# Mutating a helical minibinder against an asterid CCHC-type zinc finger protein

The starting design was a 63-residue minibinder that laid its first helix across a mostly helical surface of the target. That target was a CCHC-type zinc finger protein from asterids, possibly just one domain of it.

Target sequence: MASNGAGPTNSAAPVTTSVNHTEKPDKFNGLDFKRWQHKMLFYLTTLNLARFFTKEVPTLKEGEQNAESVSAVEAWNHSDFLCRNYVLNGLADALYNVFCEKKTAKELWESLDRKYKIEDAGAKKFLVGRFLDFKMLDSKHVISQVQELQLILHDIHAEGMTLSESFQVAAIIEKLPPAWKDFKYYLKHKQNR

Starting binder: MSEEKMILWQKMVRLTIRIFYLEFKKSKAEDAGDDDEVDEIDKKIKEAKRARKYYRKMFNAAN

The two are predicted to dock like this:
């Protein structure tokens, strides 16, 4: 039995000496948001706090004054405060300062999601744009420009857009500068002879 | 894919393009009847293919 987030503290599992799946995620620094977000969601789920990302505070009915209803709102606010603070303390200091004014766990979570899911998609769009806009010049050494293009292709690959070897060969040949037009023509027609 | 494997892969890509280019130059030399140039280009093609095979072995062995 190794339920570290909810159960007894008996740690008699020798095979997993340093791994603790209930550990707090490393602080988010602006990179790799989806990975951090999944780890934080898992962590808070084990603490039974993740529900505060999607649910709103109970509303007292007009004229409602009984102690149970008021106490339920106060208990909600306390748990929401804890959830929000776990998320805030999971942010690097610069990001903490930006997001600490969000008043609820739901507002905080949605704001992070809007800002960093858009930026993650934007990074992919930016890299594809860099590839499409890249142009080689006859006035520069061709091998240097091929290496520059390969850096862009490497960045695209690192963002999870896997490119085959044959695609990279074709892409580089297509980008060769105008002085190479006879070579490009040759390649288009050599397979028929 | 590790950084080492990516570097090796990029080298193989460049060698493949070089081999295509050398084959293009060989075709032109054959059309011109320049047997000495054809032989010289063949040596360069063999060298490039050997280098690519070496890098492929390194790529397959890398973690």
């Amino acid at each position: 039995m190794a339920s570290n987030g909810a159960g007894p503290t008996n740690s008699a599992a020798p095979v997993t000496t340093s791994v603790n799946h209930t550990e707090k995620p490393d602080k988010f620094n602006g990179l790799d948001f989806k990975r951090w977000q999944h780890k934080m969601l898992f962590y808070l789920t084990t603490l039974n706090l993740a529900r505060f990302f999607t649910k709103e505070v109970p509303t007292l009915k007009e004229g409602e004054q009984n102690a149970e209803s008021v106490s339920a709102v106060e208990a909600w606010n306390h748990s929401d405060f804890l959830c929000r603070n776990y998320v805030l303390n999971g942010l690097a200091d610069a990001l903490y300062n930006v997001f600490c004014e969000k008043k609820t766990a739901k507002e905080l979570w949605e704001s992070l999601d809007r800002k960093y899911k858009i930026e993650d998609a934007g990074a992919k769009k930016f890299l594809v744009g860099r590839f499409l806009d890249f142009k080689m010049l006859d006035s520069k050494h061709v091998i240097s420009q091929v290496q520059e293009l390969q850096l862009i292709l490497h960045d695209i690959h690192a963002e999870g857009m896997t490119l085959s070897e044959s695609f990279q060969v074709a892409a580089i040949i297509e980008k060769l500068p105008p002085a190479w037009k006879d070579f490009k023509y040759y390649l288009k027609h050599k397979q028929n002879r | 894919m590790s950084e080492e494997k990516m570097i090796l892969w990029q080298k193989m890509v460049r060698l493949t393009i070089r081999i295509f280019y050398l084959e293009f130059k060989k075709s032109k030399a054959e059309d011109a009847g320049d047997d000495d140039e054809v032989d010289e280009i063949d040596k360069k093609i063999k060298e490039a293919k050997r280098a690519r095979k070496y890098y492929r072995k390194m790529f397959n062995a890398a973690n």

Near the start of the helix, the binder's Met6, Trp9, Gln10 and Arg14 met a largely polar target region that included Gln150, His154 and His157. In the middle, Val13, Thr16, Ile17 and Phe20 gathered around the target's Val169. Farther along, Tyr21, Phe24 and Ser27 faced the target's aromatic Trp180, Phe183 and Tyr186. Salt bridges joined binder Glu23 to target Lys190, and Arg56, on the binder's second helix, to target Glu165.

All structures and binding effects described here were computed, and none was measured. Each round mutated the best design so far, called the reference, and was compared with it.

## Round 1: Met6 to Tyr and Tyr21 to Trp

Mutating binder Met6 to Tyr and Tyr21 to Trp was predicted to improve binding. Tyr6 lay against target His154 and His157, as methionine had, and Trp21 kept the contacts with Trp180 and Phe183. Binder Trp9 lost touch with His157. Broader ring surfaces may have suited these ring-bearing target residues, though neither mutation could be credited alone. Both entered the reference.

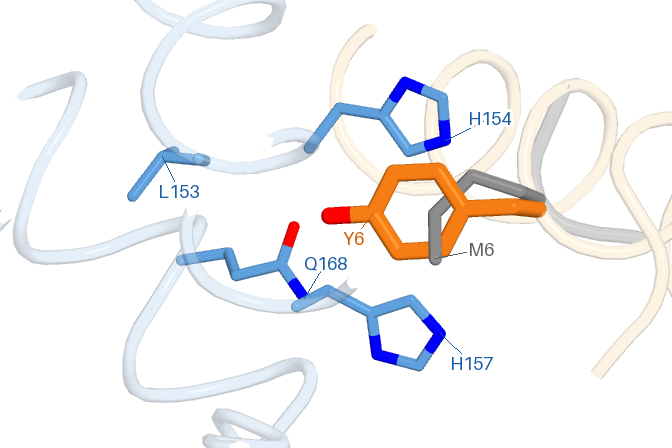
Met6 to Tyr near target His154 and His157, with the old side chain gray, the new one orange and target residues blue. These views use one predicted model apiece and draw its polar contacts as dashes; only those that persist from model to model count as bonds in the text.

## Round 2: Phe24 to Trp

With binder Phe24 changed to Trp, predicted affinity was essentially unchanged. The larger ring met the same target residues, Asp182, Phe183 and Tyr186, while binder Ser27 lost its contact with Tyr186. The site apparently accepted either aromatic side chain, and the reference kept Phe24.

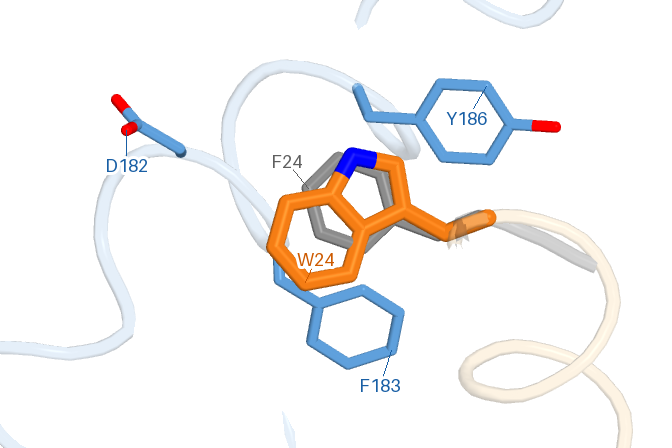
Phe24 to Trp beside target Asp182, Phe183 and Tyr186.

## Round 3: Val13 to Leu and Arg14 to Ile

Changing binder Val13 to Leu and Arg14 to Ile was computed to be highly unfavorable, and the variant could not be placed reliably on the target. In the reference, Val13 sat against target Gln168 and Val169, while Arg14 touched Val146 and hydrogen-bonded to Gln150. Isoleucine cannot make that side-chain bond, and leucine may have needed more room than valine. Neither was kept.

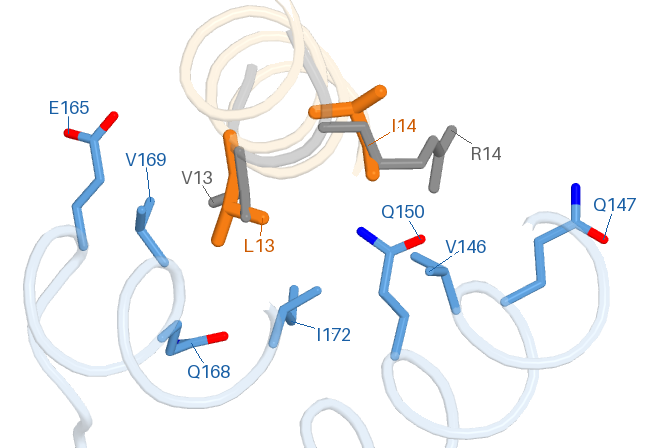
Val13 to Leu and Arg14 to Ile, with target Val146, Gln150, Gln168 and Val169.

## Round 4: Phe20 to Asp and Ser27 to Ile

The predicted effect of mutating binder Phe20 to Asp and Ser27 to Ile was negative. Asp20 still reached target Phe183 and Leu187 and formed a salt bridge with Lys190, but it lost Val169. Ile27 touched Tyr186, as serine had. Placing a charge among nonpolar residues plausibly cost more than the salt bridge returned, although Ile27 may also have contributed. The reference stood.

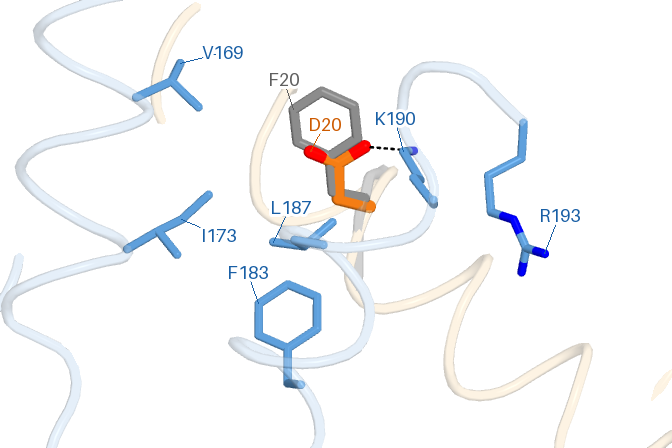
Phe20 to Asp among target Val169, Phe183, Leu187 and Lys190.

## Round 5: Ser27 to Ala

Binder Ser27 to Ala left predicted binding about where it was. Alanine preserved the contact with target Tyr186, suggesting that the serine hydroxyl added little there. The reference retained Ser27.

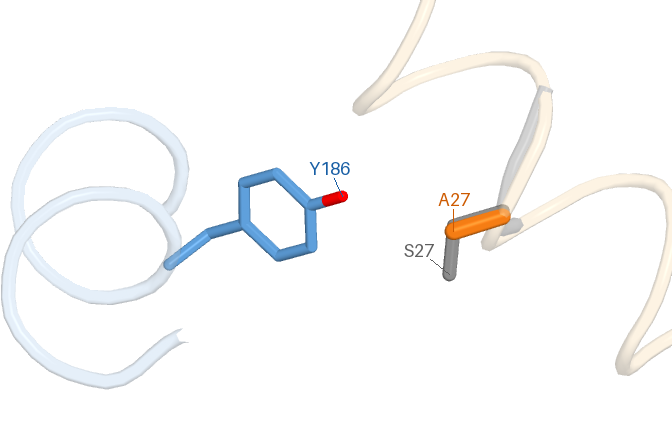
Ser27 to Ala next to target Tyr186.

## Round 6: Ile17 to Val and Ser27 to Ala

Predicted affinity increased when binder Ile17 to Val was combined with Ser27 to Ala. Val17 kept isoleucine's contacts with target Val169, Ile172 and Ile173, and Ala27 stayed against Tyr186. Because Ala27 alone had been neutral, the gain probably came from Val17, by itself or in concert with Ala27. Being one carbon smaller may have eased its fit in this hydrophobic patch. Both mutations were carried forward.

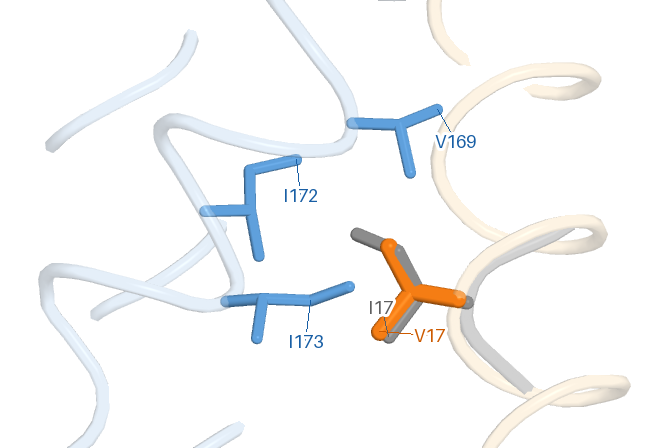
Ile17 to Val facing target Val169, Ile172 and Ile173.

## Round 7: Met12 to Leu

Replacing binder Met12 with Leu had a positive predicted effect. Neither residue made a lasting contact with the target, so the interface offered no explanation. An effect on the binder's own packing was possible. Leu12 joined the reference.

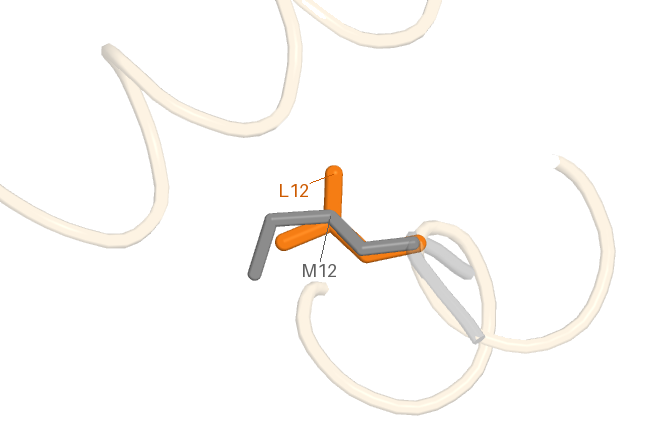
Met12 to Leu, with no target residue near enough to be drawn.

## Round 8: Tyr6 to Thr and Arg56 to Tyr

Binder Tyr6 to Thr together with Arg56 to Tyr was predicted to impair binding severely, leaving no trustworthy model of the complex. Tyr6 had rested on target His154 and His157, and Arg56 had paired with Glu165. Threonine offers much less surface, and tyrosine lacks the positive charge for a salt bridge. Either loss could have mattered, and both mutations were dropped.

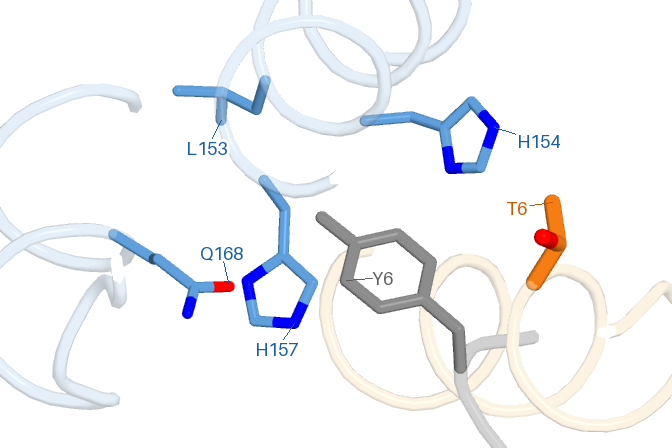
Tyr6 to Thr near target His154 and His157.

## Round 9: Thr16 to Tyr

Predicted affinity decreased sharply when binder Thr16 became Tyr. Both residues touched target Val169, so the contacts alone did not account for the drop. A likely reading was that the ring was too bulky for this spot in the middle of the interface. Thr16 stayed.

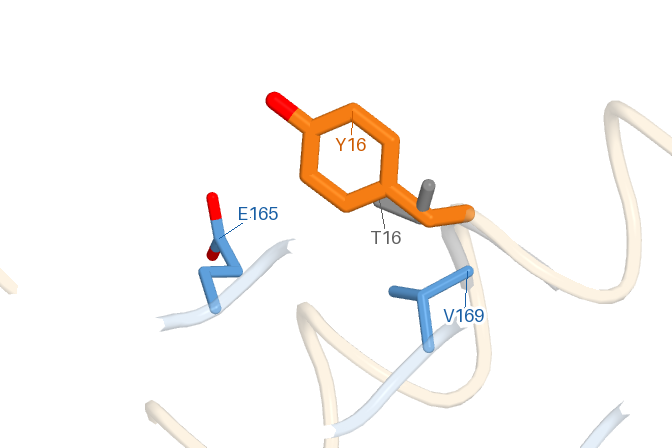
Thr16 to Tyr beside target Glu165 and Val169.

## Round 10: Thr16 to Val and Phe24 to Pro

Mutating binder Thr16 to Val and Phe24 to Pro had a strongly negative predicted effect, and the binder's placement became uncertain. Valine is close in shape to the threonine that had touched target Val169. Proline, however, removed the ring that had met Asp182, Phe183 and Tyr186, and it cannot donate the backbone hydrogen bond a helix needs. It was the likelier cause, though the pairing left this unproven. Neither was adopted.

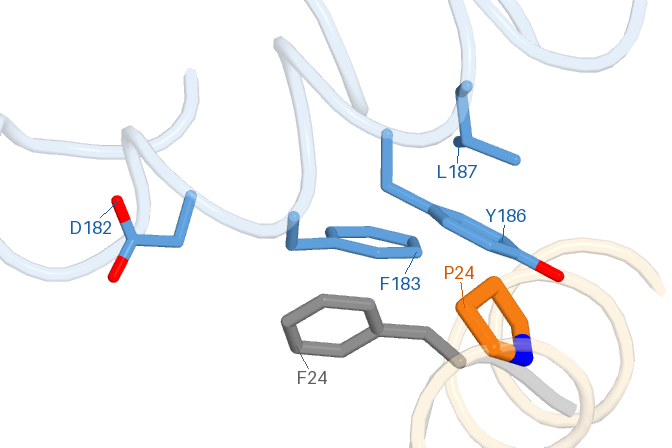
Phe24 to Pro near target Asp182, Phe183 and Tyr186, with the variant overlaid on the earlier design's pose.

## Round 11: Phe20 to Trp and Phe24 to Leu

The combination of binder Phe20 to Trp and Phe24 to Leu was computed to be very unfavorable, with no dependable binding arrangement. Tryptophan may have fitted poorly where Phe20 had bridged target Val169, Phe183 and Leu187. Leucine, for its part, gave up the flat face that Phe24 had offered to Phe183 and Tyr186. The reference kept both phenylalanines.

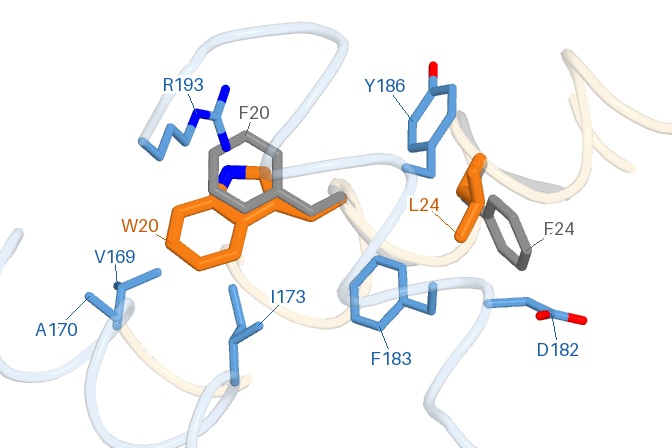
Phe20 to Trp and Phe24 to Leu near target Val169, Phe183 and Tyr186, with the variant superimposed on the earlier design's pose.

## Round 12: Val13 to Leu and Ala27 to Val

With binder Val13 changed to Leu and Ala27 to Val, predicted affinity decreased greatly. Leu13 kept target Gln168 but exchanged Val169 for Ile172, while Val27 remained against Tyr186. Binder Tyr6 left His157 and gained a hydrogen bond to the backbone of Gln150. The reference's hydrogen bonds from binder Glu3 to target His154 and from Trp9 to Glu165 disappeared.

These changes suggested that the helix had shifted, perhaps to accommodate leucine. Both variants carrying Leu13 fared badly, but each had a second mutation. The reference was unchanged.

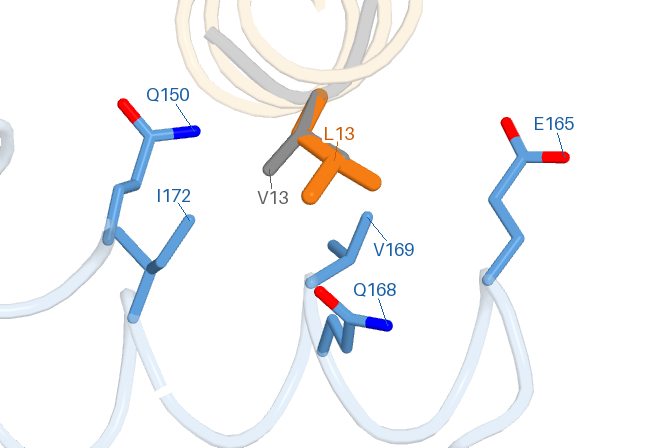
Val13 to Leu near target Gln168, Val169 and Ile172, with the old binder overlaid on the new pose.

## Round 13: Gln10 to Leu and Phe20 to Val

Changing binder Gln10 to Leu and Phe20 to Val was predicted to impair binding heavily. Leu10 still touched target Gln150 and hydrogen-bonded to it through its own backbone, but glutamine's bond to the target backbone was gone. Val20 retained Phe183 and Leu187 but fell short of Val169. The two losses could not be weighed separately, and the variant was set aside.

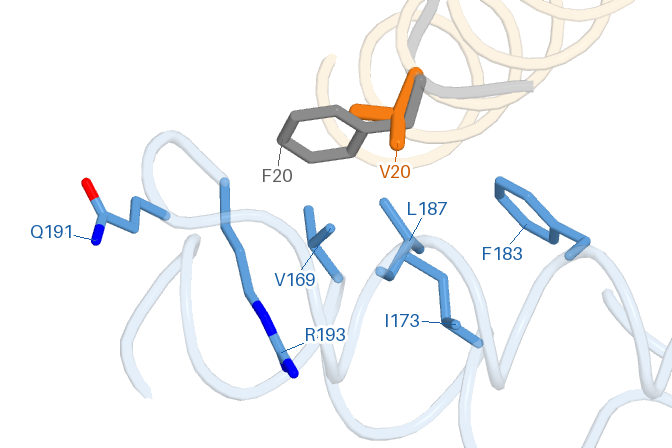
Phe20 to Val among target Val169, Phe183 and Leu187.

## Round 14: Tyr6 to Arg and Phe20 to Met

For binder Tyr6 to Arg with Phe20 to Met, the predicted effect was strongly negative. Met20 kept phenylalanine's partners and added target Ile173, whereas Arg6 held His154 but lost His157. Hydrogen bonds vanished from binder Glu3 to His154, Trp9 to Glu165, and Gln10 to the Gln150 backbone. Their concentration near the start of the helix pointed toward Arg6, although flexible methionine may also have been a poor substitute for a rigid ring. Neither mutation was retained.

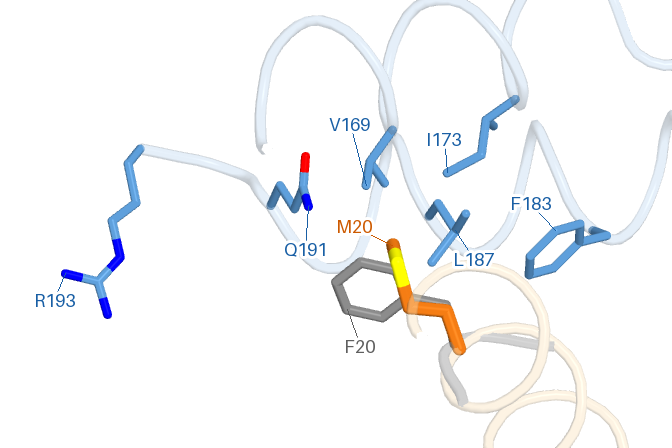
Phe20 to Met among target Val169, Ile173, Phe183 and Leu187.

## Round 15: Trp21 to Ile and Glu23 to Gln

Mutating binder Trp21 to Ile and Glu23 to Gln was computed to be roughly neutral. Ile21 maintained the contacts with target Trp180 and Phe183, suggesting that a nonpolar side chain could serve without a ring. Glu23 no longer showed its starting salt bridge in this reference and only grazed Tyr186, as did Gln23. The reference remained in place.

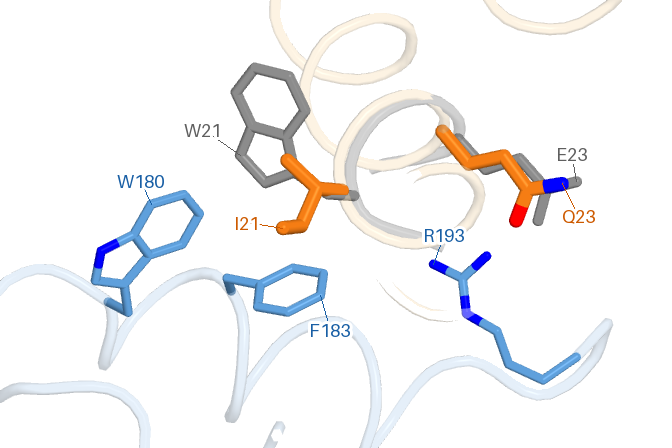
Trp21 to Ile and Glu23 to Gln, with target Trp180 and Phe183.

## The best design

The reference from round 7 was the best overall, with a confidently modelled interface and predicted binding far better than at the start. It carried Met6 to Tyr, Met12 to Leu, Ile17 to Val, Tyr21 to Trp and Ser27 to Ala.

Final binder: MSEEKYILWQKLVRLTVRIFWLEFKKAKAEDAGDDDEVDEIDKKIKEAKRARKYYRKMFNAAN

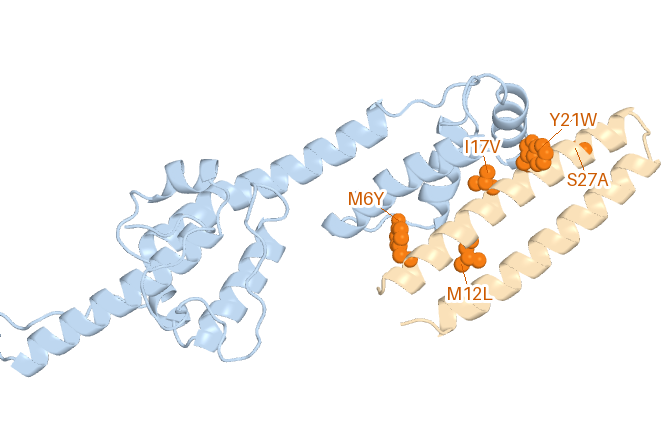
The final complex, with the target pale blue, the binder pale orange and side chains that differ from the start as orange spheres.

## What the predictions favor for this target

The predictions favored a helix with compact side chains around target Val169, Ile172 and Ile173: valine at binder positions 13 and 17, and threonine at 16. Beside these, they favored Phe20 spanning target Val169, Phe183 and Leu187, and an aromatic residue at 24 against Phe183 and Tyr186. Every variant that replaced Phe20 ranked lower, though always with a second mutation. Position 21 accepted tryptophan or isoleucine, and position 27 serine or alanine. Away from the interface, leucine was preferred to methionine at 12.

At the polar end, the favored design set Tyr6 against target His154 and His157, with hydrogen bonds from binder Gln10 and Arg14 to Gln150, Glu3 to His154, and Trp9 to Glu165. Binder Arg56 added a salt bridge to Glu165.

The clearest thing to avoid was a bulky ring such as tyrosine at 16. Paired mutations also argued, less directly, against leucine at 13, a charge at 20, proline within the binding helix, and giving up Tyr6 or the polar links to target Gln150 and Glu165.